# A minibinder for an A9CJY8-like N-terminal domain

The binder covers a patch of beta strands and neighbouring loops on an A9CJY8-like N-terminal domain-containing protein from Nocardioidaceae. This surface offers a strand available for backbone pairing and a run of nonpolar side chains, with some charged residues nearby. All structures and binding effects here come from computer models, not from measurements.

Target sequence: MSIEKYPETLAVVRLGPGAEVPGWAESSSVFAILATATETTLVCAARSVPTKSRHERPFTAYRVERGTPVPEGARVLSAFDRDWVLVPGADVERAEEEWRRSGQSVEPAVPTTPGEKQK

Starting binder, 66 residues: SDIQAALRALERSGIVPVLRPGDPFMYLRDPEGRRFLNVSSPAYERVELEIAPDGRILVQRLTPRQ

This is the structural model for those sequences.
Amino acid sequence: MSIEKYPETLAVVRLGPGAEVPGWAESSSVFAILATATETTLVCAARSVPTKSRHERPFTAYRVERGTPVPEGARVLSAFDRDWVLVPGADVERAEEEWRRSGQSVEPAVPTTPGEKQK
Amino acid sequence: SDIQAALRALERSGIVPVLRPGDPFMYLRDPEGRRFLNVSSPAYERVELEIAPDGRILVQRLTPRQ
């Protein structure tokens, strides 16, 4: 199956443990929270992140089938049988080439409703 | 909030989530509005929930405690 590439540029924001989620983060098209004992990590649109916050950007998001090779340096968010792979912007060209060499196709994302097209 | 709505959907399915400090917790909303929640509960080691944009629960996966 193909790897779906999402257009929104994302950031990874580091918050302290137990931190409240900032209101500005939930407006992004891809939004994630990963909480552990030691920190809370936020994934959201890079354009929304205040410049003073501790964050890393840019990342490109890909949705992949389970078992898809994960490029070096990428971050993975697992959701059932599908993973979200976040590739640092500097690594995007290399990551896509590696996927193509492994037999994967990288396609622009489409609506998730089966059989429906966006346009 | 979007997270509270997902937690309420889980509670409506009969599972009370546990959000203790230190317990792993993951929430994700994709660009199409689907939401994924990964939490613990008293009855299960892990509860994974996928919610459609309209609020229907599409998938519920329960990992039993050992």

The binder's first strand pairs with the target backbone at F31, I33 and A35, and its side chains also reach target L77 and W84. Its other three strands gather around F80 in a target loop. Each mutant is made from the current lead and compared with it, beginning with the starting binder.

## 1. R to W at position 29

Were the binder to take on R to W at position 29, the predicted result would be a large loss of binding. R29, in the first strand, pairs with target F31 and hydrogen bonds to the backbone of target E26 and S28. The mutant cannot be placed reliably on the target, so its contacts are unknown. A bulky indole may be a poor substitute for flexible, polar arginine beside this stretch of backbone.

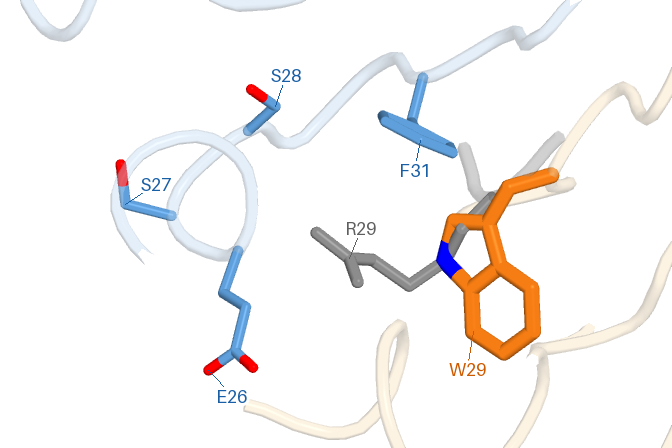
R to W at position 29, with the old side chain in gray, the new one in orange and target E26, S27, S28 and F31 in blue. Here and below, any dashes link polar atoms that lie close in one sampled model; the description keeps to bonds found in a majority of the models.

## 2. E to D at position 32

E to D at position 32: no appreciable change in predicted binding. Binder E32 sits in a loop and only grazes target Y6, R63 and T112. The shorter aspartate forms a salt bridge with R63 and a hydrogen bond to T112, but these bring no clear benefit, perhaps because water competes for the same groups.

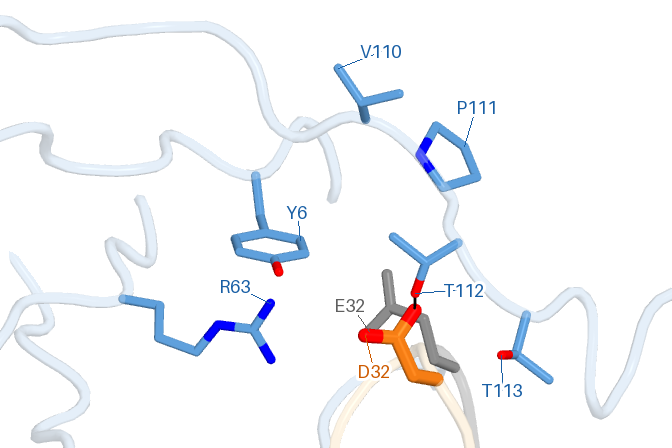
E to D at position 32, near target Y6, R63 and T112.

## 3. F to H at position 36

Against the target, the mutant with F to H at position 36 is predicted to perform on par with the current lead. F36, in the second strand, rests against target A79 and F80, whereas histidine keeps only A79. Elsewhere, binder Y27 gains contact with target I33, and binder E50 approaches the similarly charged target D81. These small gains and losses may cancel.

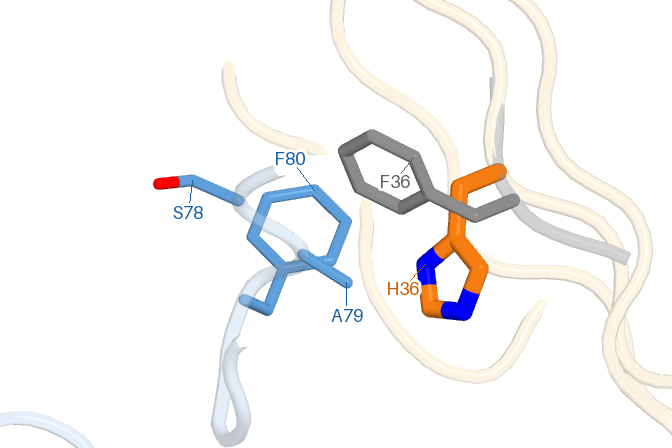
F to H at position 36, beside target S78, A79 and F80.

## 4. D to Y at position 30 and E to I at position 48

For D to Y at position 30 together with E to I at position 48, the prediction is that binding goes down. Binder D30, in the first strand, forms a salt bridge with target R63 and touches W84, while binder E48, in the third, lies against target F80. The mutant has no dependable modelled position. Removing the charge that pairs with R63 is a plausible cause, but the two replacements cannot be judged separately.

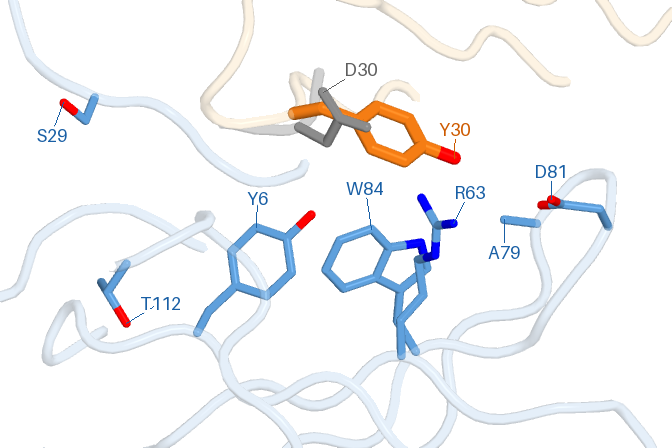
D to Y at position 30, with target Y6, R63 and W84 among the residues shown.

## 5. M to V at position 26 and R to W at position 29

With M to V at position 26 and R to W at position 29, the binder would be expected to bind far more weakly. In the current lead, M26 contacts target L77 and R29 bonds to the target backbone, both from the first strand. Modelling gives no trustworthy arrangement for the mutant. W29 alone produces a large predicted loss in mutant 1, and V26 does not rescue it.

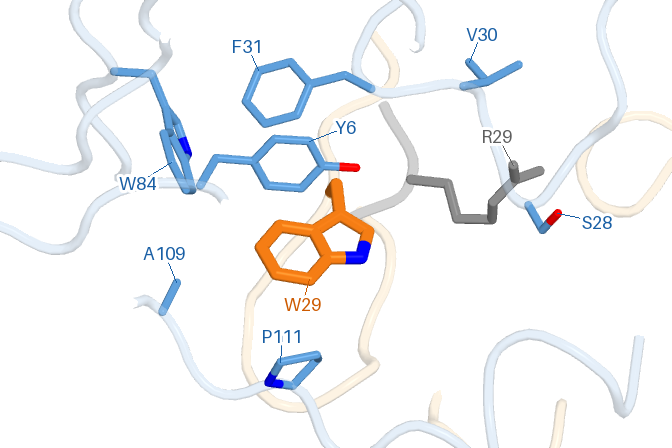
R to W at position 29, near target S28, V30, F31 and W84.

## 6. Y to F at position 27

Y to F at position 27: essentially the same computed binding. Both rings lie against target F31, and the backbone of this first-strand residue stays paired with target I33. The tyrosine hydroxyl therefore appears dispensable.

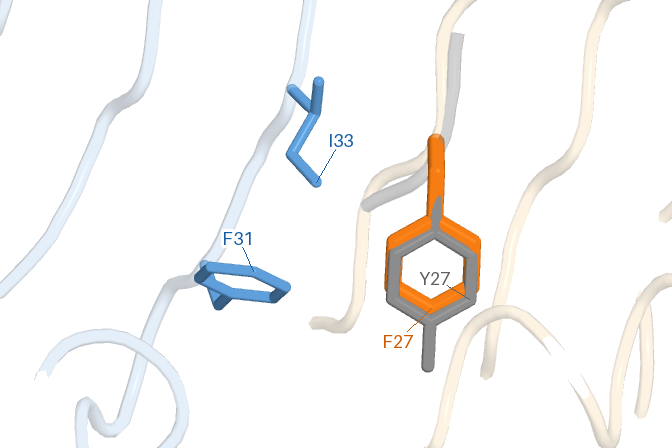
Y to F at position 27, beside target F31 and I33.

## 7. V to R at position 59

The mutant with V to R at position 59 is predicted to outperform the current lead. Valine and arginine both contact target F80 from the fourth strand. Elsewhere, binder L19 gains target T36 and A37, binder P24 gains target L34, and binder P31 leaves target S29. Arginine's long, positively charged side chain may suit an aromatic ring next to the acidic target D81, although no new salt bridge appears. This mutant becomes the current lead.

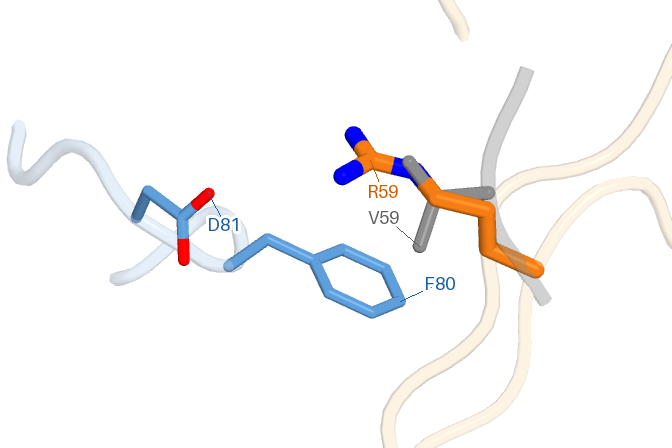
V to R at position 59, beside target F80 and D81.

## 8. R to D at position 61

The prediction for R to D at position 61 is that binding stays flat. Binder R61, in the fourth strand, touches target F80 but sits near the positive target R66. Aspartate keeps the F80 contact and removes that like-charge pairing. Binder N38 gains a hydrogen bond to the backbone of target S78, while binder L19 and P24 lose their recently gained contacts. With no net advantage, the lead keeps R61.

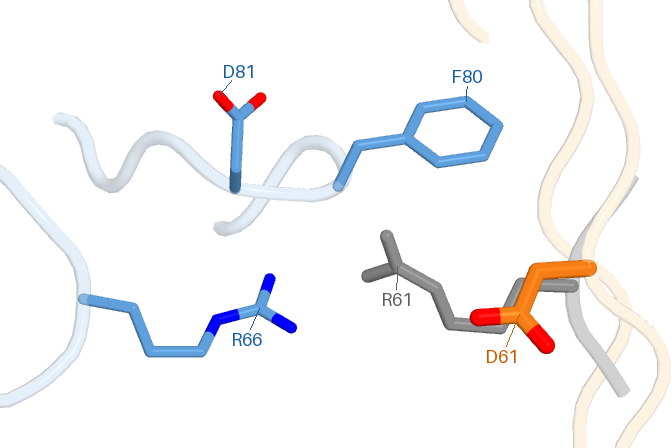
R to D at position 61, near target R66, F80 and D81.

## 9. F to Y at position 25

Were the binder to take on F to Y at position 25, its modelled binding would improve. In the current lead, this first-strand phenylalanine touches target A35 and pairs with its backbone. Tyrosine does both and also reaches target I33, so fuller coverage of the strand may explain the gain. Binder N38 also bonds to the backbone of target S78, and binder L19 and P24 lose their contacts, but the same shifts bring no benefit in mutant 8. Y25 joins R59 in the current lead.

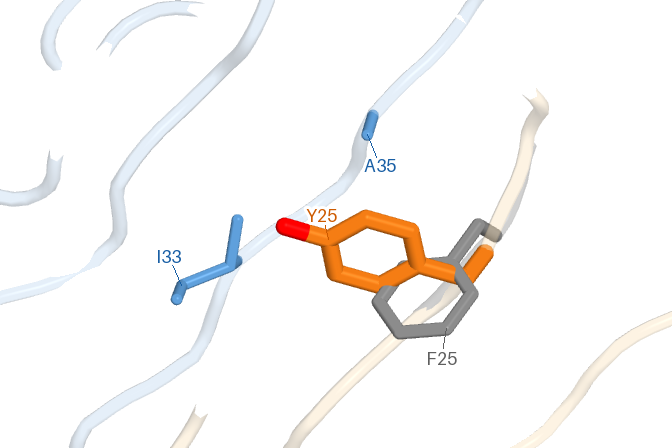
F to Y at position 25, beside target I33 and A35.

## 10. P to I at position 24

P to I at position 24: a worse binder, by prediction. The proline lies in the loop before the first strand and only brushes target A35 and T36. Isoleucine makes firmer contact with T36, but binder Y25 loses target I33. Proline's rigid ring may help set the entry into the strand, which could matter more than the added contact.

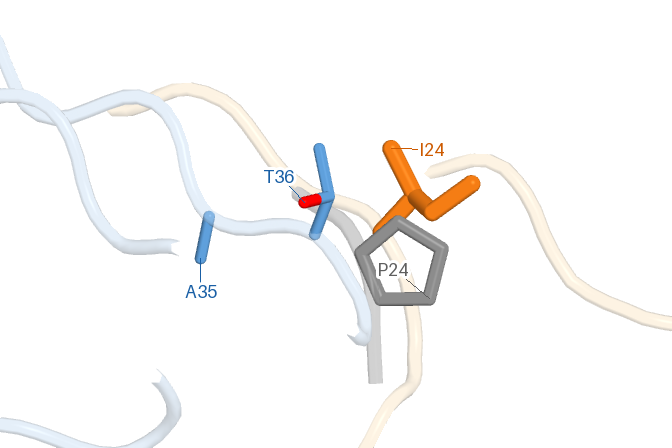
P to I at position 24, beside target A35 and T36.

## 11. L to Y at position 49

Against the target, the mutant with L to Y at position 49 is expected to do worse than the current lead. Either side chain at this third-strand position has only marginal contact with target F80. The interface contacts do not explain the loss, though the larger ring might disturb the binder's own fold.

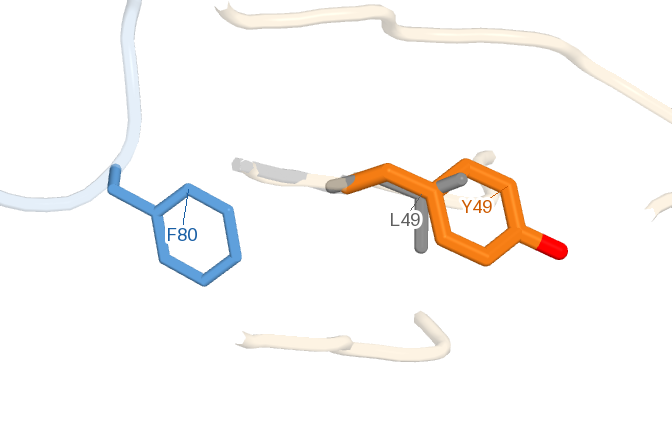
L to Y at position 49, shown with target F80.

## 12. R to K at position 34

For R to K at position 34, computed binding is about level. Binder R34, in the second strand, lies near the similarly charged target R63, whereas lysine makes no consistent contact with the target. Any relief of repulsion may be offset by binder L28 losing contact with target L77.

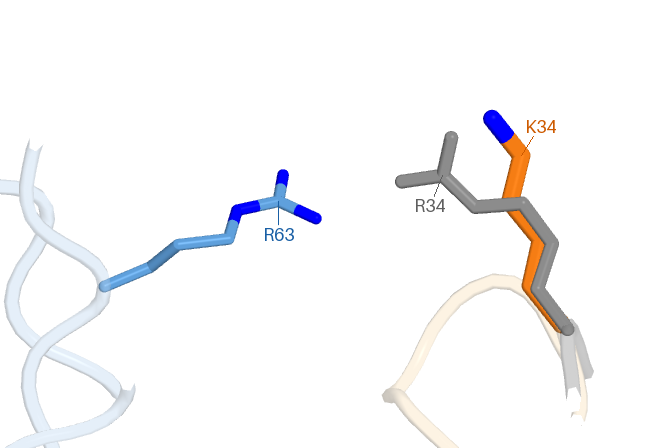
R to K at position 34, shown with target R63.

## 13. Q to R at position 60

With Q to R at position 60, predicted binding would hardly change. Glutamine and arginine both just skim target F80. Although its fourth-strand neighbours contact that ring, this position seems to contribute little to the interface.

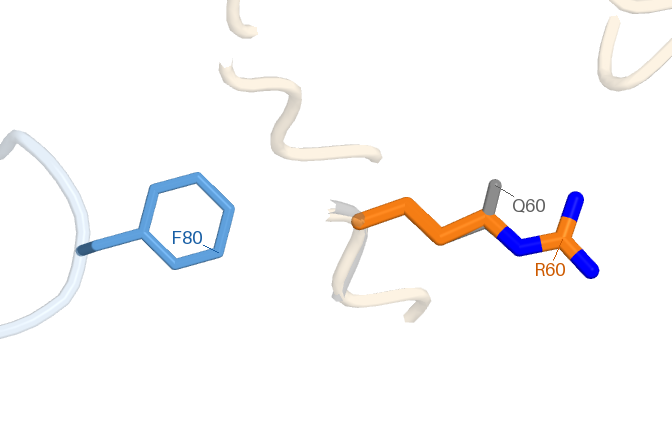
Q to R at position 60, shown with target F80.

## 14. Y to F at position 27

Y to F at position 27, now in a lead carrying Y25 and R59: no real change in modelled binding. Phenylalanine keeps the contact with target F31 and the backbone bond to target I33, but no longer packs against I33. Meanwhile binder I3, in the helix, gains target V21 and F31. The hydroxyl again seems to matter little, and the lead is unchanged.

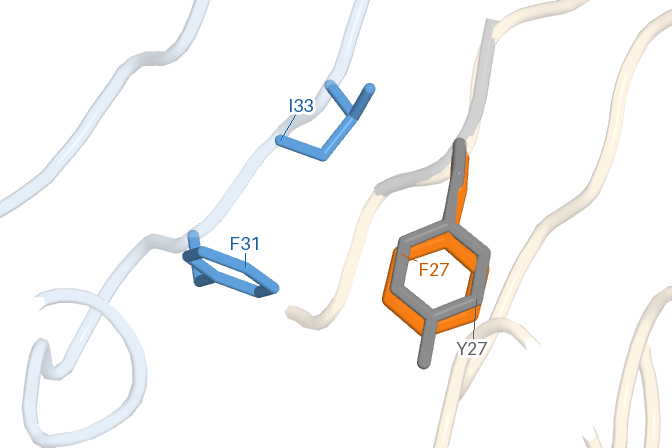
Y to F at position 27, next to target F31 and I33.

## 15. L to K at position 28

The mutant with L to K at position 28 is predicted to perform far worse than the current lead. Binder L28 projects from the first strand into a nonpolar cluster of target A32, L77 and W84. Lysine keeps W84 but leaves the others, touching target A79 and hydrogen bonding to the backbone of target R82. Binder P31 also loses target W84, and binder R34 trades its closeness to target R63 for target R82. The new bond probably cannot repay the lost packing and the cost of bringing a charge into this site.

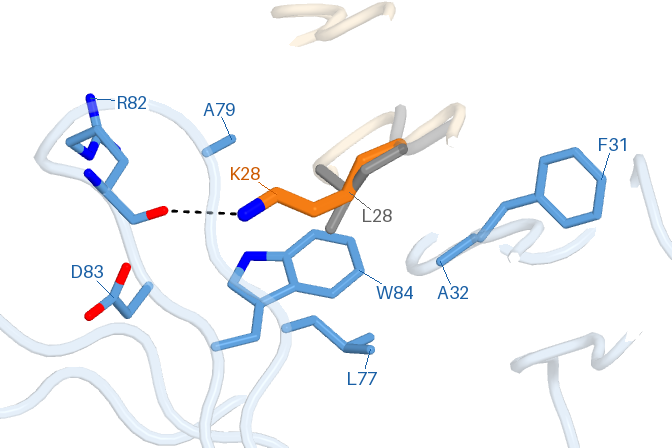
L to K at position 28, among target A32, L77, A79, R82 and W84.

## 16. P to Y at position 24 and E to V at position 48

For P to Y at position 24 with E to V at position 48, predicted binding is sharply down. Tyrosine contacts target L34, where proline only brushes target A35 and T36, and valine keeps glutamate's contact with target F80. Binder M26 and L28 gain target S78 and V30 respectively, and binder R61 bonds to the backbone of target F80. However, binder Y25 loses target I33, and binder R29 loses its bonds to target E26 and S28. The slip at Y25 echoes mutant 10 and suggests a structural role for proline, but V48 may share the blame.

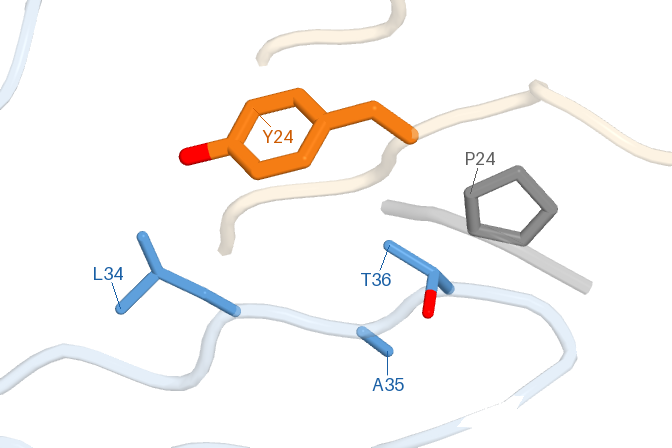
P to Y at position 24, beside target L34, A35 and T36.

## 17. A to V at position 5 and Y to W at position 27

Were the binder to take on A to V at position 5 and Y to W at position 27, the predicted result would be stronger binding. Position 5, in the helix, has no lasting target contact with either residue. W27 keeps tyrosine's packing and backbone bond with target I33 but gives up target F31. The contacts do not explain the gain, and neither replacement is tested alone. Both are carried forward.

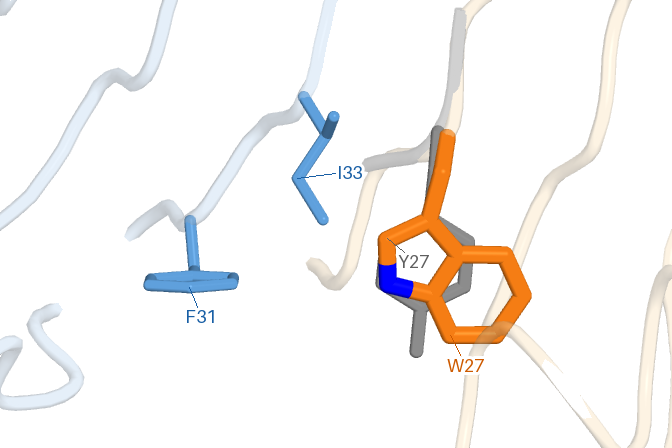
Y to W at position 27, beside target F31 and I33.

## The final design

Mutant 17 is the best design overall and is predicted to bind far better than the starting binder. It differs from the start by V5, Y25, W27 and R59, and its interface is modelled with confidence.

Final sequence: SDIQVALRALERSGIVPVLRPGDPYMWLRDPEGRRFLNVSSPAYERVELEIAPDGRILRQRLTPRQ

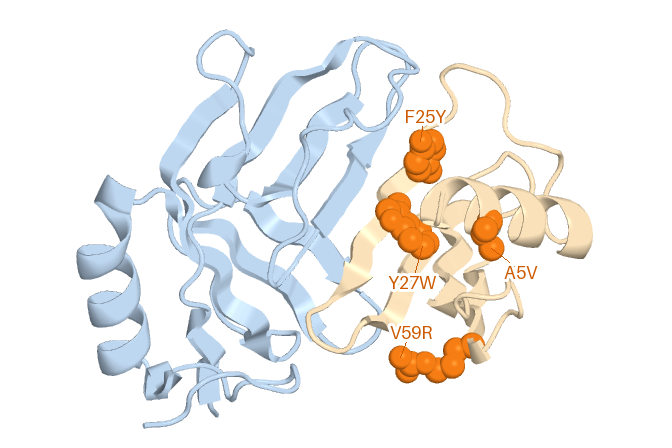
The final complex, with the target in pale blue, the binder in pale orange and the side chains that differ from the start as orange spheres.

## What this target wants from a binder

The predictions favor a binder strand whose positions 25, 27 and 29 pair with the backbone of target A35, I33 and F31. Tyrosine is preferred to phenylalanine at 25. Position 27 accepts aromatic rings: tyrosine and phenylalanine perform alike, and tryptophan is favored when accompanied by V5. Nonpolar M26 and L28 cover target L77, with the leucine also fitting against target A32 and W84. Proline is preferred at 24, just before the strand, and arginine at 29.

Beyond that strand, the best model sets binder P31 against target Y6 and W84 and the acidic D30 and E32 against target R63. Binder positions 36, 48, 59 and 61 surround target F80, with arginine favored over valine at 59. The replacements tried at 32, 34, 36, 60 and 61 make little predicted difference, even when they add a salt bridge or separate like charges.

The predictions argue most strongly against lysine at 28 and tryptophan at 29, and also against isoleucine at 24 and tyrosine at 49. The combinations of Y30 with I48 and, especially, Y24 with V48 are disfavored too, although the share of each replacement remains unresolved.